The nanobody covers a largely helical face of a DUF2380 domain-containing protein from Corallococcus. The patch is mostly hydrophobic, with polar side chains along one helix and a short strand alongside.

Target sequence: MPSEVKRQKAMEEWAKRPKERHHIFPQAFKNHFDAKLIDIHQYVIAIDADLHRRIHRGAGGGPWNQDWQIFIDDQGQRGSREQHFDYASLMIQKYGLFGLTMTYWQQVDLAPIPVGD

Starting nanobody: QVQLVESGGGLVQAGGSLRLSCAASGRTYIILAMGWFRQAPGKERESVAAIKWVGGDTHYADSVKGRFTISRDNSKNTVYLQMNSLKPEDTAVYYCAAFTIENLVKGRGYAYWGQGTQVTVSS

A model of the two together, with the target as the first chain:
């Protein structure tokens, strides 16, 4: 199929799926991120509702919050703002959140949607 | 904000090779992936290759698989496109692009683009 047709179809399918808002930097640690000059509300994504429930399932806000707690306890107190974004990138990859935009584009085409739309 | 500068384009004979470079600067810590795109006159811009910033997973357009290799410097701020076995149909302006956490948040594709570098493959 032509790249544009595949991209349009994938976008239509994405629009139909249930979604939930997800803070990349968890609200549970807002005071910590504020101290690093990270406004957590600027880094909220819409992800598949089933995925979101899975990554927060269980004690302590689920695996997502538990991994962030480990980072904060181990390295994050003294870590730079850049190190927090590096950890966020690792978390995005670990939990497949990257895939909603990149896997979608890689499956259909890597052609970007223009900035500013 | 992220700035991207491509280099390495030029004129090459069919069957030849070129290596493109893309240096990223600025807020490079927000980058999640880098990609190469190309646009020939009168054609739509098309994706060529992409590499994830963490883990280094790669993806290629079918038309370049086995001939092109995307890689990144250990410094994390430069990506390369090694183009081998070049064909006249590879002639295009090649663009480097960055996909960032901000793009993920907005549900958009690559937002930061270089100026482009011309690759011309003569028959």
């Amino acid at each position: 199929m032509p790249s544009e047709v595949k991209r349009q179809k994938a976008m239509e399918e994405w629009a139909k799926r249930p979604k939930e808002r997800h803070h990349i930097f968890p609200q549970a640690f807002k005071n910590h991120f504020d101290a690093k000059l990270i406004d957590i509300h600027q880094y909220v994504i819409a992800i598949d509702a089933d995925l979101h429930r899975r990554i927060h399932r269980g004690a302590g806000g689920g695996p997502w919050n538990q991994d962030w707690q480990i980072f904060i306890d181990d390295q994050g107190q003294r870590g730079s703002r850049e190190q927090h974004f590096d950890y966020a990138s690792l978390m995005i990859q670990k939990y497949g959140l990257f895939g909603l935009t990149m896997t979608y584009w890689q499956q259909v085409d890597l052609a970007p949607i223009p900035v500013g739309d | 904000q992220v700035q991207l500068v491509e280099s390495g384009g030029g004129l090459v004979q069919a069957g030849g090779s070129l290596r493109l470079s893309c240096a990223a600067s600025g807020r490079t810590y927000i980058i999640l992936a880098m990609g190469w795109f190309r646009q020939a006159p009168g054609k739509e811009r098309e994706s060529v290759a992409a590499i994830k910033w963490v883990g280094g997973d790669t993806h290629y357009a079918d038309s370049v698989k086995g001939r092109f290799t995307i890689s990144r410097d250990n410094s994390k701020n430069t990506v390369y496109l090694q183009m081998n076995s070049l064909k006249p149909e590879d002639t295009a302006v090649y663009y480097c692009a960055a996909f960032t956490i901000e793009n993920l948040v907005k549900g958009r594709g690559y937002a930061y683009w270089g100026q482009g570098t011309q690759v011309t493959v003569s028959s």

Numbering is sequential along each chain, rather than following an antibody scheme. All structures and binding effects here are computed, and only experiments could confirm them.

At the start, the binder's CDR1 lies along the target helix bearing F85, S89 and I92, and CDR2 meets target L90, Q93 and F98. CDR3 reaches across to target Y43 and I45. This is the first working design.

## Trial 1: N103D

The N103D mutant is predicted to bind the target more avidly than the working design. Neither asparagine nor aspartate at this CDR3 position makes a lasting contact with the target. The pose shifts, and binder F99 loses touch with target M102. The contacts do not explain the gain, but D103 is carried forward.

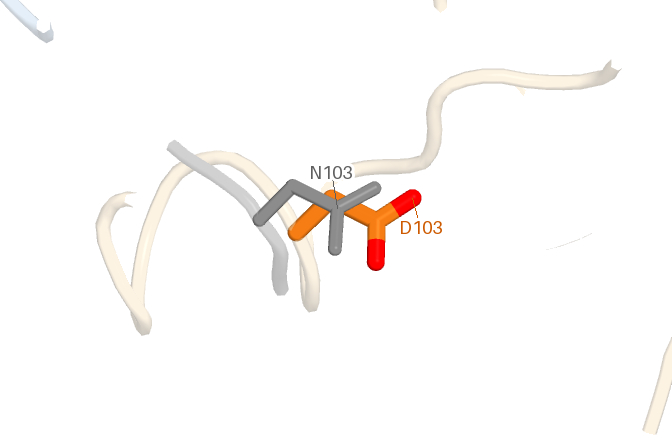
N103D in close-up, with the old side chain gray and the new one orange; target residues, blue in these views, are too distant to be drawn here. Throughout, dashed lines are the polar contacts of just the one model drawn; some don't hold up in repeat predictions, and the text doesn't count them.

## Trial 2: L32K

Bearing the L32K replacement, the binder is expected to bind much less strongly. In CDR1, L32 nestles against target S89, I92 and F98, whereas the lysine variant cannot be placed reliably on the target. The likely difficulty is burying a charge among mostly nonpolar neighbors. L32 stays.

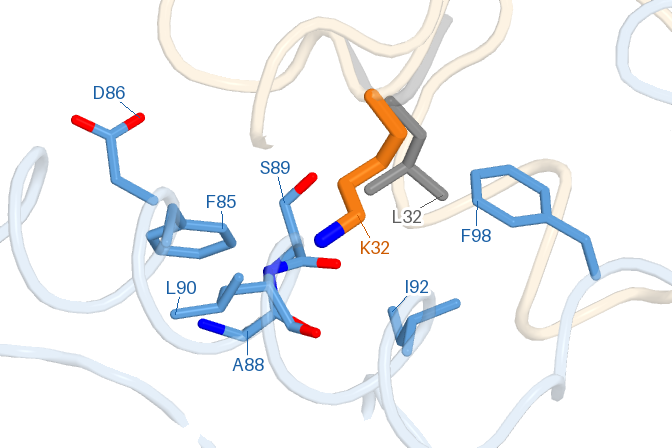
L32K overlaid on the earlier pose, near target S89, I92 and F98.

## Trial 3: L32F, V54I and G107R

Set against the working design, the L32F/V54I/G107R variant is far inferior in predicted binding. Binder L32 normally sits against target S89, I92 and F98. In CDR2, V54 touches target S89 and L90 and hydrogen-bonds through its backbone to Q93, while G107 in CDR3 just grazes target T101.

No dependable pose emerges for the variant. Each replacement adds bulk, so crowding is plausible, but none can be blamed individually. All are dropped.

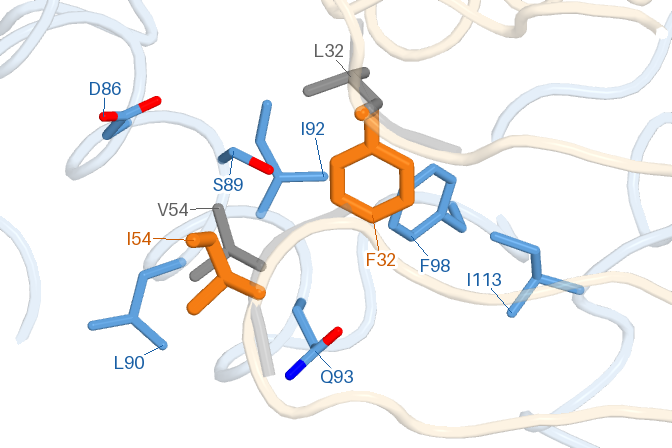
L32F and V54I overlaid on the earlier pose, beside target S89, L90, I92 and F98.

## Trial 4: L32F, K52M and F99W

The L32F/K52M/F99W mutant should, by prediction, bind far less avidly than the working design. Binder F32 keeps leucine's partners, and M52 in CDR2 keeps lysine's contacts with target Q93 and F98 while adding M102. In CDR3, W99 gives up target F98 for T101. The pose shifts, bringing framework residues onto target L110 and P112 but separating binder I101 from target I92.

The larger rings may pry the central contacts apart. L32F is common to this trial and the previous one, which makes it suspect without isolating it. The set is discarded.

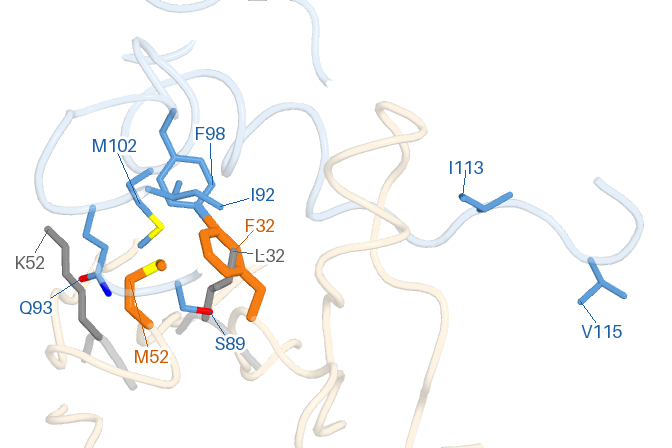
L32F and K52M with target S89, I92, Q93, F98 and M102.

## Trial 5: V105G

With V105G, the binder's predicted strength is essentially unchanged. Valine at this CDR3 position leans on target Y43; glycine instead forms a backbone-to-backbone hydrogen bond with target T101. As the pose shifts, binder V54 gains target D86, and Y29 and I30 lose their contacts with target E82 and F85, respectively. Binder R27 also moves away from the like-charged target R81. These gains and losses may simply cancel. V105 is retained.

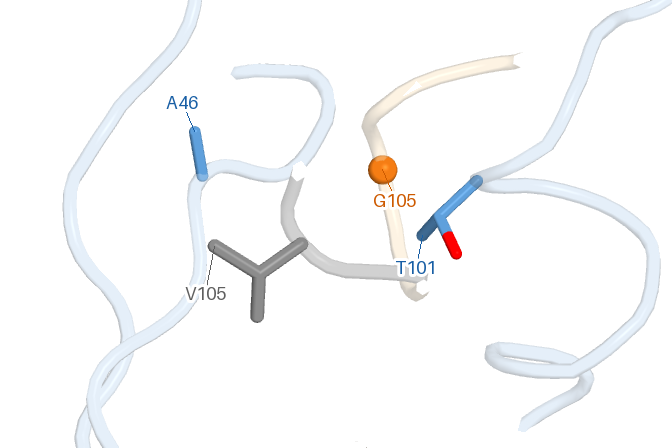
V105G near target A46 and T101, with the old binder overlaid on the new pose.

## Trial 6: F99I

Compared with the working design, the F99I variant shows inferior computed binding. Both side chains touch target F98, so the partner is the same. A flat aromatic ring probably covers that phenylalanine better than the smaller, branched isoleucine does. The binder keeps F99.

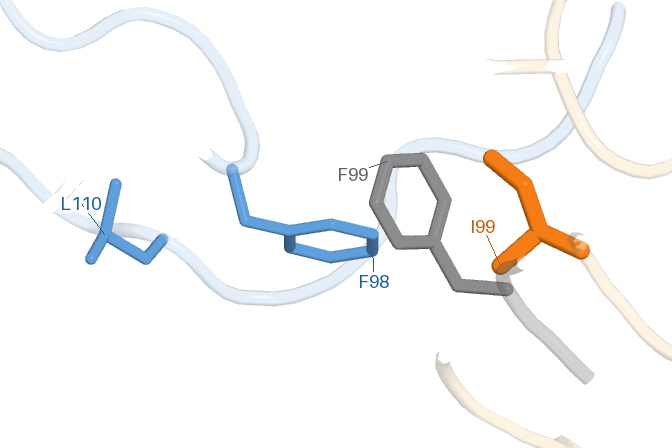
F99I beside target F98 and L110.

## Trial 7: I101S

The I101S mutant is expected to bind far less avidly than the working design. From CDR3, I101 reaches into a hydrophobic cluster formed by target I24, Y43, F85 and I92. With serine, the model finds no convincing placement for the binder. A small hydroxyl-bearing side chain presumably leaves that space unfilled and poorly matched. I101 remains.

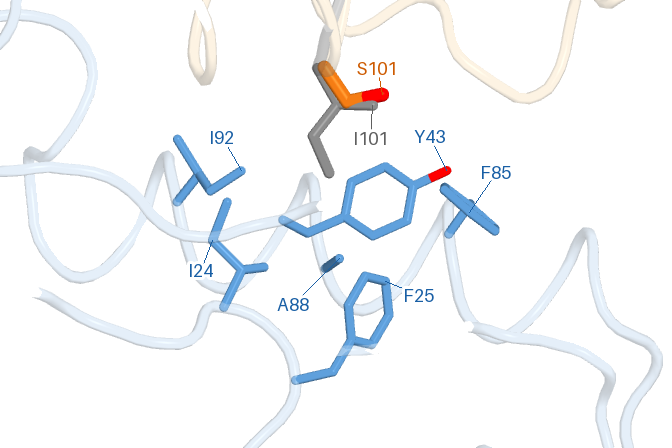
I101S overlaid on the earlier pose, among target I24, Y43, F85 and I92.

## Trial 8: Y29G, L32M and R108I

Carrying Y29G, L32M and R108I, the binder is modelled as binding about as strongly as before, though in a different pose. In CDR1, Y29 hydrogen-bonds to target R81 and lies against E82 and F85, while glycine only brushes D86 and S89. Binder M32 preserves leucine's contacts and adds target Q93. Position 108 in CDR3 has no consistent partner as either arginine or isoleucine.

The tyrosine thus seems dispensable and methionine acceptable in this combination, although opposing effects could be hidden. None of these replacements is adopted.

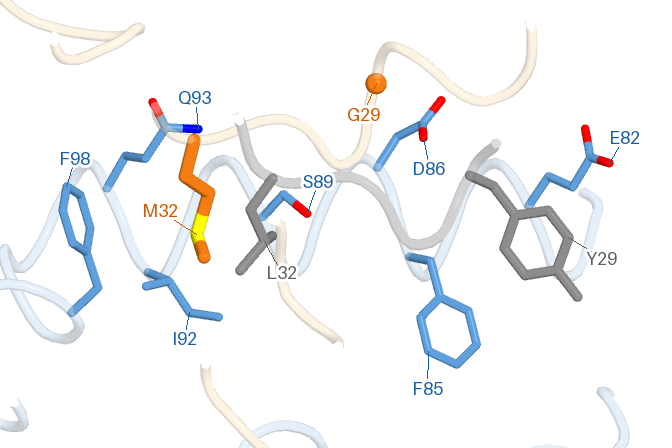
L32M and Y29G with target E82, F85, S89, I92 and F98.

## Trial 9: D57Q

In predicted binding, the D57Q variant is hard to distinguish from the working design. The CDR2 aspartate makes only glancing contact with target Q93, and glutamine, in a shifted pose, has no regular partner. There is apparently little to lose here at this stage. D57 stays.

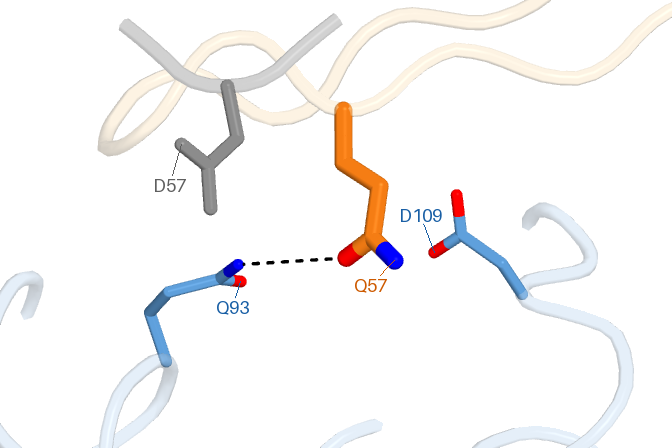
D57Q near target Q93 and D109.

## Trial 10: L104E

The L104E mutant should bind far less avidly than the working design, according to the calculation. L104 in CDR3 rests against target I45, I92 and T101, and the glutamate variant has no trustworthy pose. Burying a carboxylate between isoleucines would cost it its water with little in return. Leucine is kept.

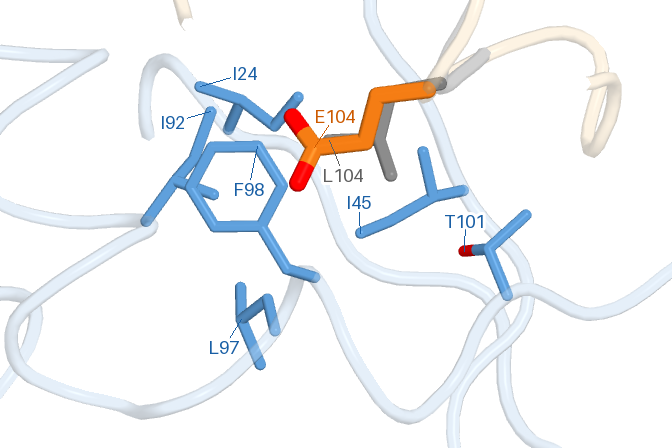
L104E overlaid on the earlier pose, near target I45, I92, F98 and T101.

## Trial 11: A33L

Bearing A33L, the binder is predicted to bind the target more strongly. In the working design this CDR1 alanine makes no sustained contact, but leucine reaches target F98 and M102. The pose adjusts, with binder V54 gaining target D86 and binder K52 leaving F98. The larger nonpolar side chain probably fills spare room beside the target's ring. L33 joins the working design.

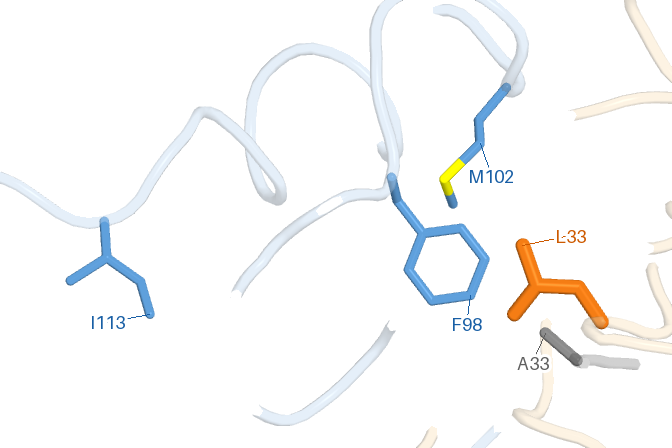
A33L facing target F98 and M102.

## Trial 12: K52M, G55S and R108G

Against the working design, the K52M/G55S/R108G variant has superior predicted binding. Binder K52 touches only target Q93, whereas methionine also reaches F98. Neither G55 nor R108 has a steady partner, but S55 in CDR2 hydrogen-bonds to target Q93, and the G108 backbone does so to target T101.

The pose shifts, and binder D57 gains a hydrogen bond to Q93 as the V54 backbone loses its own. Framework residues E44 and S47 meet target M1 and W105, respectively. Nonpolar cover for F98 and polar partners for Q93 make chemical sense, but the credit cannot be divided, and K52M also appeared in the unfavorable combination of trial 4. All three replacements are carried forward.

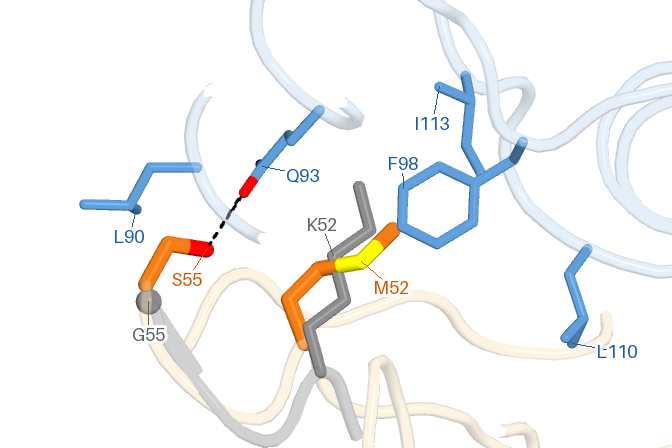
K52M and G55S beside target L90, Q93 and F98.

## Trial 13: L33I

The L33I mutant is expected to bind much as the working design does. Isoleucine keeps target F98 but not M102, and in the shifted pose binder S47 leaves target W105. This suggests that covering F98 matters more than either lost contact. L33 is retained.

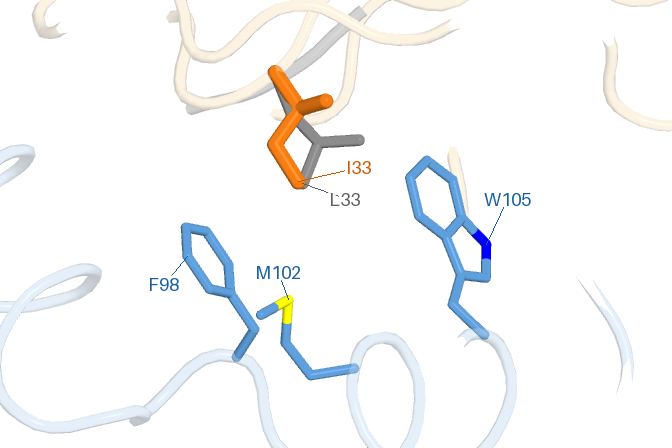
L33I with target F98, M102 and W105.

## Trial 14: L104V

With the L104V replacement, the binder binds less strongly in the model. Leucine now spans target I45, I92 and F98, while valine reaches only I45. Binder E44 also loses target M1. Valine is suitably nonpolar but appears too short to bridge the site, so L104 stays.

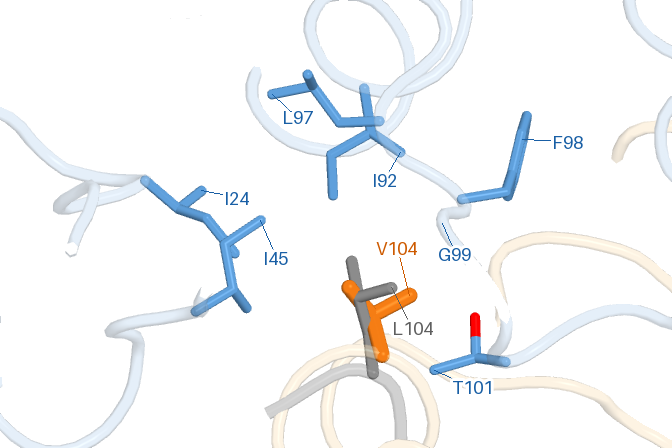
L104V among target I45, I92 and F98.

## Trial 15: L104R

The L104R variant is far inferior to the working design in computed binding. Leucine's contacts with target I45, I92 and F98 give way to a complex that cannot be modelled with any certainty. Taken with glutamate and valine, this suggests a site that rejects either charge and needs enough hydrocarbon to fill it. Arginine is not adopted.

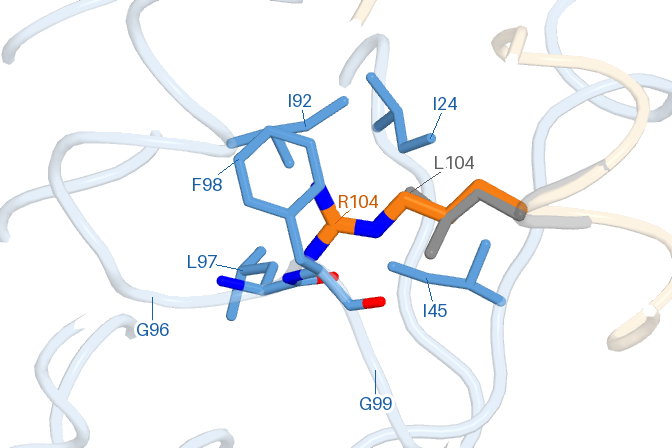
L104R overlaid on the earlier pose, near target I45, I92 and F98.

## Trial 16: V54L

The V54L mutant is predicted to bind far less avidly than the working design. Valine sits against target D86, S89 and L90, but leucine holds only L90. As the pose shifts, binder D57 loses its hydrogen bond to target Q93, and binder I101 loses target I24 and I92. The longer side chain seems to push the binder off the helix, disturbing even CDR3. V54 remains.

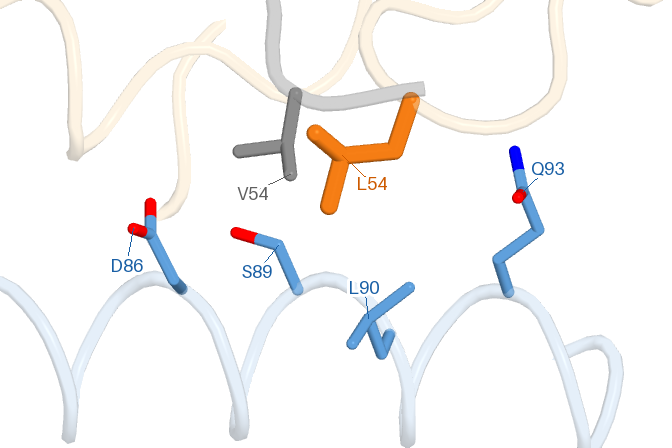
V54L beside target D86, S89, L90 and Q93.

## What the target wants

The best design is the one from trial 12, carrying A33L, K52M, G55S, N103D and R108G. Its predicted binding is far better than that of the starting nanobody, and its interface is modelled with confidence.

Final nanobody: QVQLVESGGGLVQAGGSLRLSCAASGRTYIILLMGWFRQAPGKERESVAAIMWVSGDTHYADSVKGRFTISRDNSKNTVYLQMNSLKPEDTAVYYCAAFTIEDLVKGGGYAYWGQGTQVTVSS

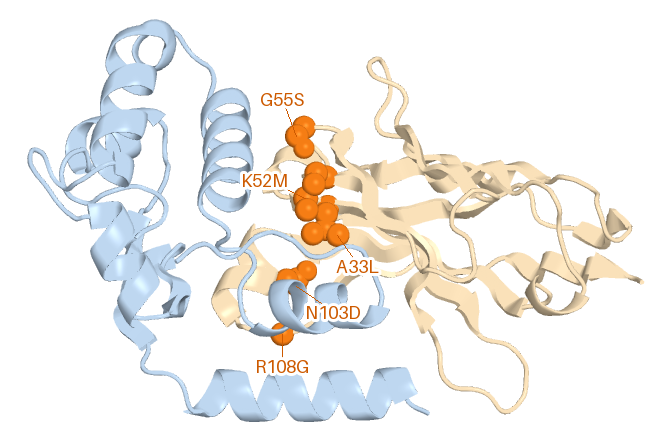
The whole final complex, with the target pale blue, the binder pale orange and side chains that differ from the start as orange spheres.

The predictions favor close-fitting nonpolar cover over target I45, F85, I92 and F98. Binder L32, I101 and L104 appear to carry this core, each with a medium-sized aliphatic side chain. Around target F98, they favor phenylalanine at binder position 99 and leucine or isoleucine at 33. Against the helix, position 54 does best with compact valine among the residues tried.

At the polar edge, the favored design offers target Q93 hydrogen bonds from S55 and D57, and target T101 one from the G108 backbone. M52, S55 and G108 are supported only as a group, and D103 helps for reasons the contacts do not reveal. Positions 29 and 105 look more forgiving.

The predictions argue against charge at binder positions 32 and 104, smaller side chains at 99, 101 and 104, and leucine at 54. Larger aromatic rings at 32 and 99 also deserve caution, though they were tried only in combinations.